User: My target is a DUF6455 domain-containing protein from Donghicola, possibly just one domain. How does the starting antibody Fv sit on it?

Target: MSVSERYDHHAKLVANMADTLGVDLLERMQRGELDGEDLRQMVHKCTGCTSPCDCANWLDANAQGSEVAPSYCRNADTFEQMKG

Starting design: VH: EVKLHQSGAELVNPGASVKISCKAPGYKFTDDLSEWVKQRPGHGLEWIGEIFTDTGFANYNEKFKDKATFTADTSSNTAYMQLSSLTSDDSAVYYCAKDDFEYWGQGTTVTVSS VL: DIELTQSPSSMYASLGERVTITCKASQDIESFLNWFQQKPGKSPKTLIYHATKLGDGVPSRFSGSGSGQDYSLIISSLEFEDMGIYYCLQLMALPFTFGGGTKLELK

Folding the sequences together gives this model.
Amino acid sequence: MSVSERYDHHAKLVANMADTLGVDLLERMQRGELDGEDLRQMVHKCTGCTSPCDCANWLDANAQGSEVAPSYCRNADTFEQMKG
Amino acid sequence: EVKLHQSGAELVNPGASVKISCKAPGYKFTDDLSEWVKQRPGHGLEWIGEIFTDTGFANYNEKFKDKATFTADTSSNTAYMQLSSLTSDDSAVYYCAKDDFEYWGQGTTVTVSS
Amino acid sequence: DIELTQSPSSMYASLGERVTITCKASQDIESFLNWFQQKPGKSPKTLIYHATKLGDGVPSRFSGSGSGQDYSLIISSLEFEDMGIYYCLQLMALPFTFGGGTKLELK
């Protein structure tokens, strides 16, 4: 089974955003707080983005970390719930 | 060969609705994503939106959000697009596609009578 | 929205000729670009996906190149069956958008 290039790209964006925001997705999955369906839904939301170039640039600019996601991030609320 | 089968041509009255199906039996696609495209002479090709047939999650082109509604039958891997409140501007050939547009359906012609 | 500008809009070419069609994006689309062919009355047939990868069953005379904003479709030696309209499509950002097409006719 081949992997969609686009889907894989957005999966990487979700993972990089989590890292930048200090959210450990793997640990939450190990604790049962996040399952594979939840992660799939986050990637699906990310595929609806109209600003993925801006997202990639923001991630580069904030590689040291950030307290909040950019306002256009479709997973911003989800990440905020995970931090709190 | 991979074949996407769309439902047949439609001749409908203004104000009516139509529902187009797209099925790809016997092949495992990479992400179960189905795309929808409109083609009219003089307007080129326009992306309407997409649906993940396994979950029903959909992304719409803002231009078509009040025109098109996507649904899916996960068990049969069939995607549907309903077009509502039809006008002459909706007369077009509609295509489905899968695997990042690698595979296309045969097209469904919708003709809205005057 | 990301605009895709194809050049030329139409062209004539001879059998055996090398044909190049270009697609310029209004911003970096990171190789998220497909090329497809459409013959009159027929459905689209994807030739190239992700800028350079050959689609299933597509003759090797077709190839794609480019990155960033500038992409090309190349037919190394034109055959009669290659007549039709060629489109580019970007898959980088919603909404997905198409080029205006390039009509390829036999000289």

Advisor: All structures and outcomes here are computed, not measured. Numbering is sequential along each chain, and antibody residues are marked heavy or light.

The Fv covers two patches. Near the target's N-terminus, heavy E50 and light K53 form salt bridges with target R6 and E5 respectively, while light F32 lies against target E5, R6 and H9. Farther along, heavy F52, T55 and F57 gather around target H44, and light CDR3 meets target G48, P52 and C53.

User: If heavy F52I with light F32Q, A93E and F96M were the only changes, would binding stay the same?

Advisor: No, it is predicted to decrease. Three rings that lay against target E5, R6, Y7, H9 and H44 disappear, and a charge replaces the alanine beside target P52. Lost packing is plausible, but the mutant cannot be placed reliably.

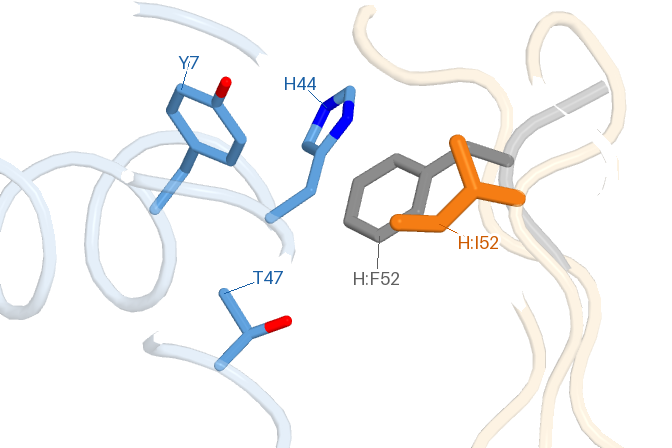
Heavy F52I near target Y7, H44 and T47, with the old side chain gray, the new orange and target residues blue. Each close-up shows one of several predicted models, with close polar atoms joined by dashes; the discussion ignores those that don't recur across predictions.

User: Suppose someone swaps in light L91I and L94V. Is that an upgrade?

Advisor: Yes, a large predicted upgrade, and both carry forward. Light V94 keeps the contact with target G48 and adds a backbone-to-backbone hydrogen bond with target C49, perhaps because a shorter side chain lets the loop approach. Light 91 only grazes target R6 either way, though neither mutation is tested alone.

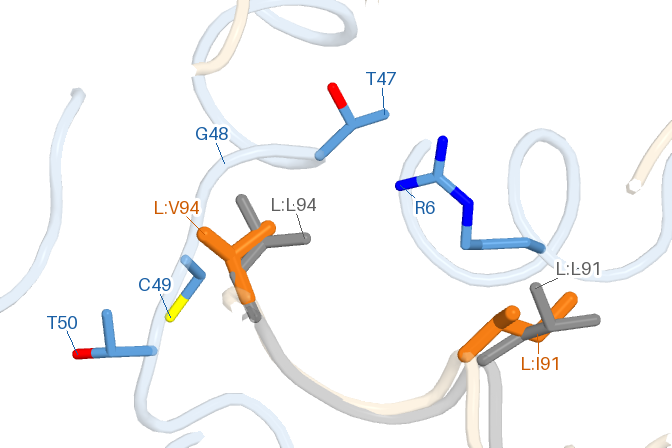
Light L94V and L91I with target R6, G48 and C49.

User: Do heavy Y27F and light F32L tend to improve or spoil binding?

Advisor: They tend to spoil predicted binding. Heavy 27 has no stable contact before or after. Light L32 loses the ring's contacts with target E5, R6 and H9, suggesting that this helix suits a broad, flat side chain.

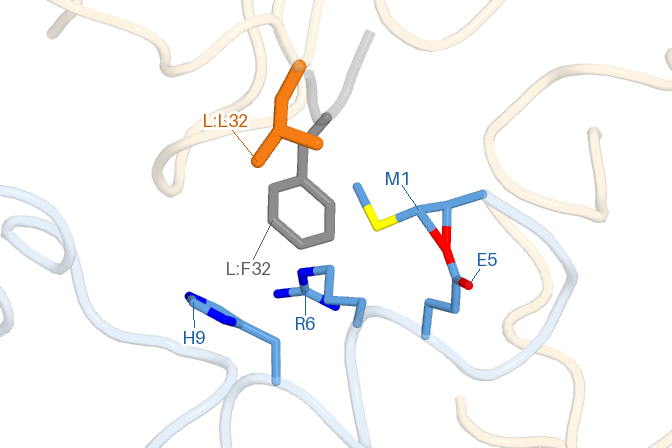
Light F32L with target E5, R6 and H9.

User: Is the heavy D100E, light I91Y mutant a poorer binder than the best design so far?

Advisor: No, it is modelled as better, and both are kept. Heavy D100 only brushed the target, whereas the longer glutamate rests on target S4 and hydrogen-bonds to the backbone of target E5 and R6. Exposed amides at a helix's start generally welcome a carboxylate. Light Y91 also makes fuller contact with target R6.

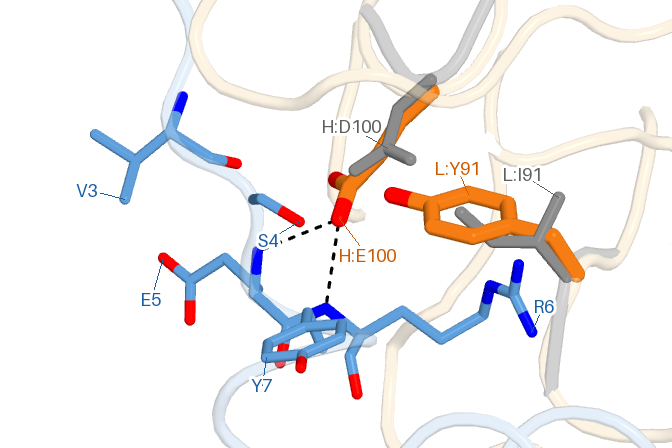
Heavy D100E and light I91Y with target S4, E5 and R6.

User: Could heavy D31G and E100Q with light F96I cost some grip?

Advisor: Yes, the predicted grip loosens greatly. Heavy G31 gives up a hydrogen bond to target S4, and light I96 loses most of the packing on target R6. Heavy Q100 retains the backbone bonds and adds a bond to target E5, but lacks the charge. Any of these losses may matter.

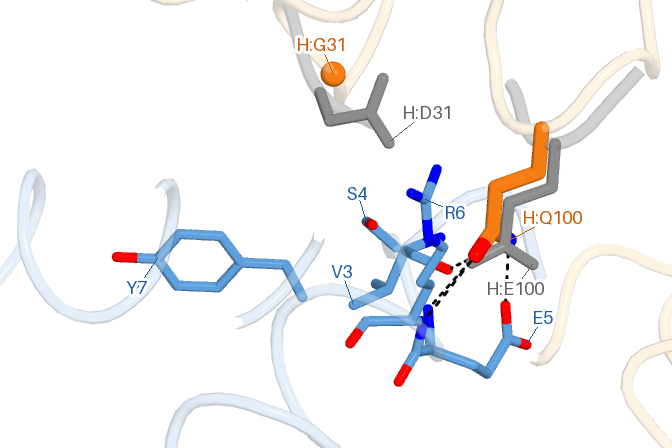
Heavy E100Q and D31G with target S4, E5 and R6.

User: With only heavy F57Y and light A93F changed, would binding remain the same?

Advisor: No, computed binding falls sharply. Heavy F57 lay against target H44 and K45, and light A93 against target P52. Larger replacements might crowd these spots, but there is no trustworthy pose to show it.

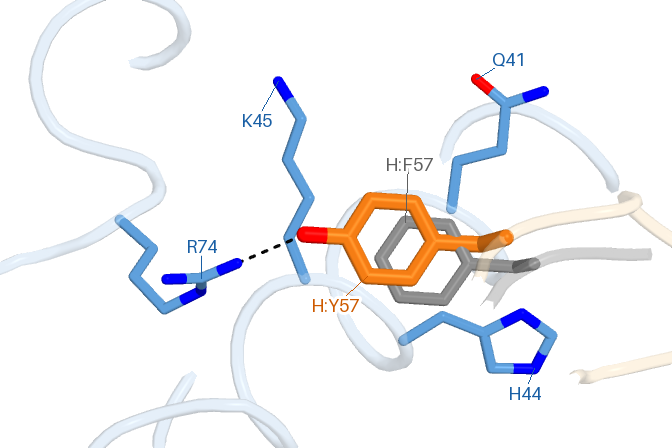
Heavy F57Y with target H44, K45 and R74.

User: Would swapping in heavy T55E and light M92Y be an upgrade?

Advisor: No, the prediction is more of a wash, so neither is kept. Light Y92 preserves packing on target P52 and C53 and adds a hydrogen bond to the latter's backbone. Heavy E55 gains a salt bridge to target R40, but heavy D54 loses its own, and the new charge sits near target E37. Gains and costs may cancel.

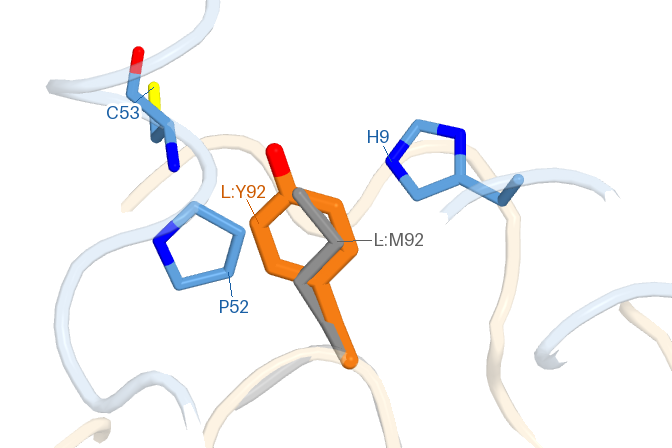
Light M92Y with target H9, P52 and C53.

User: Does heavy E102R with light K53R and M92Y tend to help or harm binding?

Advisor: It is predicted to help, and all three carry forward. Heavy R102 turns a faint contact with target S2 into a hydrogen bond. Light R53 keeps the salt bridge to target E5 and adds packing, while light Y92 again bonds to the target C53 backbone. The credit cannot be divided.

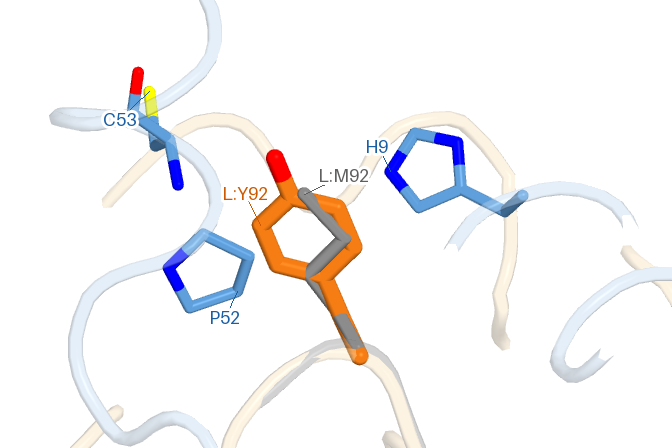
Light M92Y beside target H9, P52 and C53.

User: Is the heavy E35D, D54I and F57S mutant a poorer binder?

Advisor: Yes, poorer by prediction. Heavy I54 cannot keep the salt bridge to target R40, and heavy S57 touches target H44 but no longer K45. The shorter heavy D35 loses a marginal contact with target R6. Heavy D31 also lets go of target S4, so both patches probably suffer.

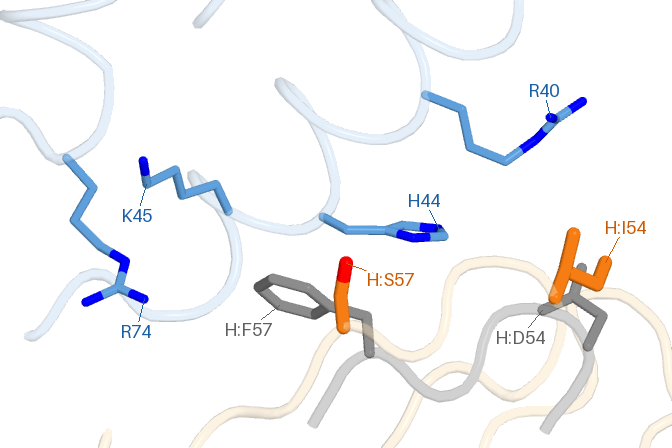
Heavy F57S and D54I with target R40, H44 and K45.

User: Could heavy D31V, L33I and T53L with light E30S loosen the grip?

Advisor: No, the modelled grip tightens, and all four stay. Heavy V31 trades a hydrogen bond to target S4 for packing across target V3, S4 and Y7, a partly nonpolar surface that plausibly suits valine. The other three positions make little or no contact. Light Y92 also gains packing on target H9 while losing its bond to target C53.

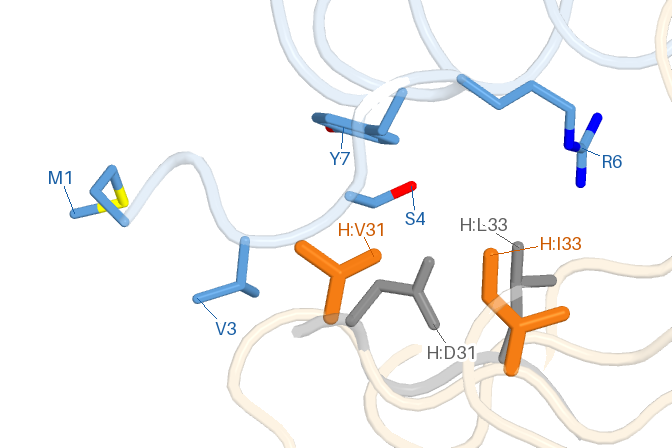
Heavy D31V and L33I with target V3, S4, R6 and Y7.

User: If heavy F57Y and light D28S, Y91F and Y92F were the only differences, would binding be unchanged?

Advisor: No, it is expected to decrease. Light F92 keeps its packing but lacks the hydroxyl for hydrogen bonding to target H9. Heavy Y57 gains a bond to target R74, apparently not enough to compensate. Light 28 and 91 remain marginal contacts.

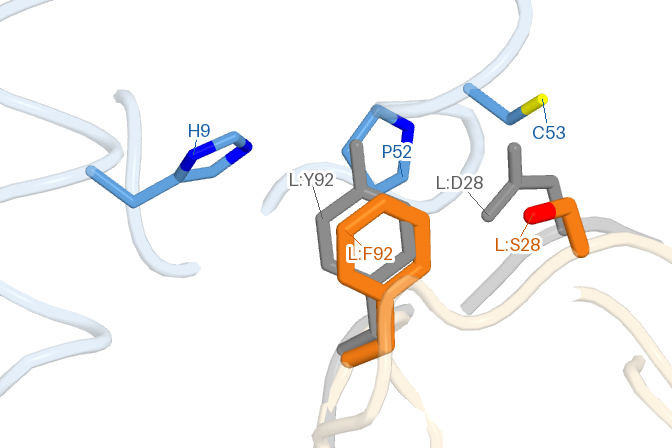
Light Y92F and D28S with target H9, P52 and C53.

User: Suppose heavy I33W and E50D go in with light Q27M and D28L. An upgrade?

Advisor: No, a large predicted downgrade. Heavy D50 keeps its charge but loses the salt bridge to target R6, probably because it is one carbon shorter. Light M27 loses a faint contact. New packing by heavy W33 on target T47 and light L28 on target C53 does not rescue the mutant.

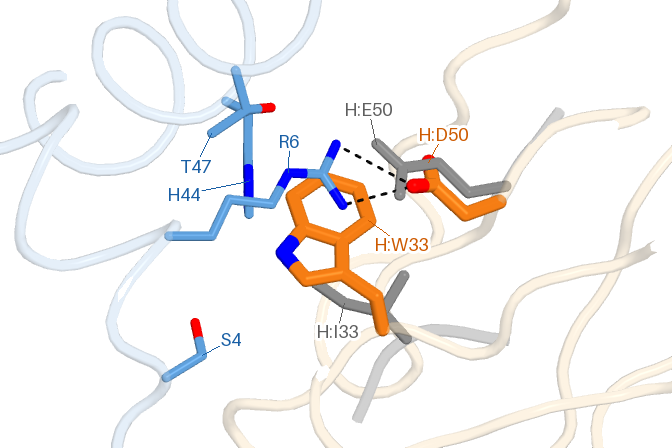
Heavy I33W and E50D with target R6 and T47.

User: Do heavy F52T, T55I and N59Q with light V94N improve or spoil binding?

Advisor: They spoil predicted binding badly. Heavy 52 and 55 still touch target H44, but the first loses target Y7 and T47 and the second target R40. Light N94 keeps its backbone bond while its packing shifts from target G48 to T50. Heavy Q59 adds hydrogen bonds, which seemingly cannot replace the lost packing.

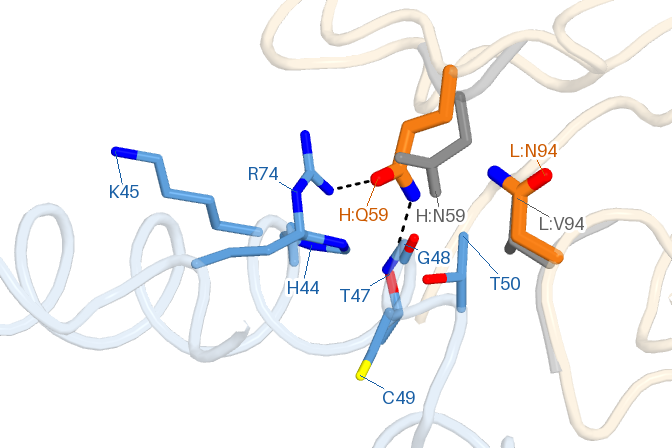
Heavy N59Q and light V94N with target T47, G48, C49, T50 and R74.

User: Is the heavy V31H and F57Q mutant poorer than the best design so far?

Advisor: Yes, it is computed to bind less well. Heavy H31 keeps target Y7 but loses V3 and S4, perhaps fitting less snugly than valine. Heavy Q57 still touches target H44, so contacts say little about its role.

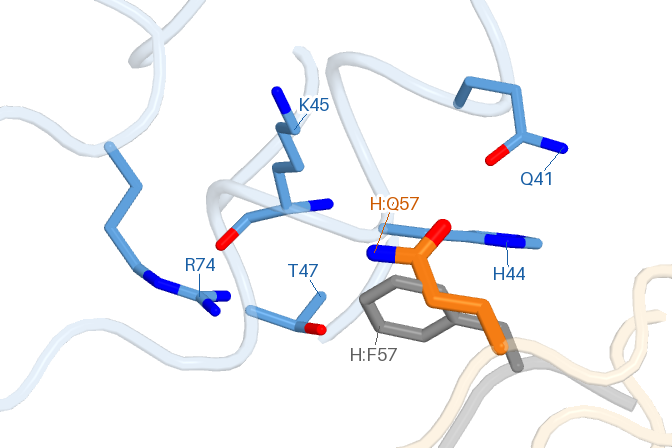
Heavy F57Q with target H44, K45 and R74.

User: Could heavy I33E and light Y92L cost some grip?

Advisor: Yes, the predicted grip loosens. Light L92 holds only target P52, losing H9 and C53, which suggests leucine cannot span the patch as tyrosine does. Heavy E33 forms no salt bridge with target R6, which isoleucine grazed.

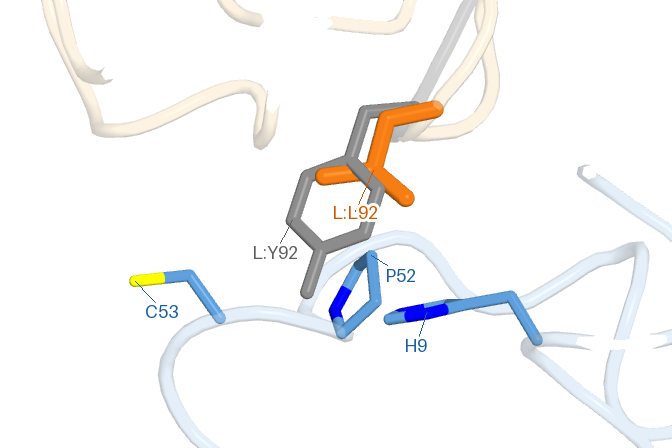
Light Y92L with target H9, P52 and C53.

User: Would binding stay the same with just heavy D54N and light F32L?

Advisor: No, it is predicted to decrease. Neutral heavy N54 loses the salt bridge to target R40, and light L32 keeps target R6 but not E5 or H9. Either loss could be responsible.

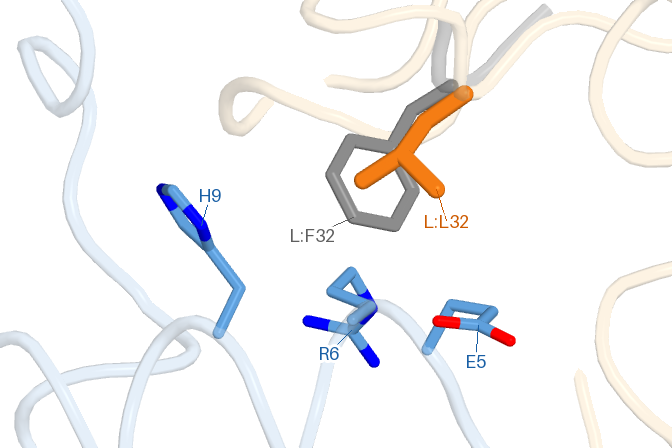
Light F32L beside target E5, R6 and H9.

User: Which design is best overall, and what does this target want?

Advisor: The best design, predicted to bind far better than the start, is: VH: EVKLHQSGAELVNPGASVKISCKAPGYKFTVDISEWVKQRPGHGLEWIGEIFLDTGFANYNEKFKDKATFTADTSSNTAYMQLSSLTSDDSAVYYCAKDEFRYWGQGTTVTVSS VL: DIELTQSPSSMYASLGERVTITCKASQDISSFLNWFQQKPGKSPKTLIYHATRLGDGVPSRFSGSGSGQDYSLIISSLEFEDMGIYYCLQYYAVPFTFGGGTKLELK

It carries heavy D31V, L33I, T53L, D100E and E102R, plus light E30S, K53R, L91Y, M92Y and L94V.

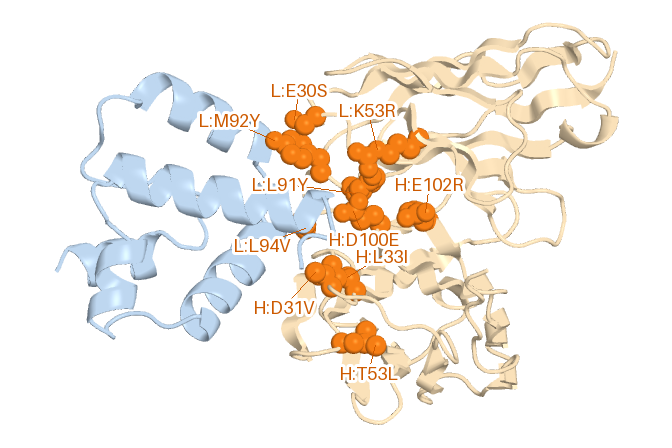
The final complex, with the target pale blue, the binder pale orange and side chains changed from the start as orange spheres.

Because mutations come in groups, each preference is an inference. At the target's N-terminal helix, the predictions favor glutamates at heavy 50 and 100, reaching target R6 and the nearby backbone, and a positive charge at light 53 for target E5. Around these, they favor valine at heavy 31 and phenylalanines at light 32 and 96.

At the second patch, they favor phenylalanines at heavy 52 and 57 against target H44, aspartate at heavy 54 for target R40, tyrosine at light 92 spanning target H9, P52 and C53, and compact residues at light 93 and 94. They disfavor shortening or neutralizing the contacting acids, enlarging light 93, and trading aromatic packing for extra hydrogen bonds.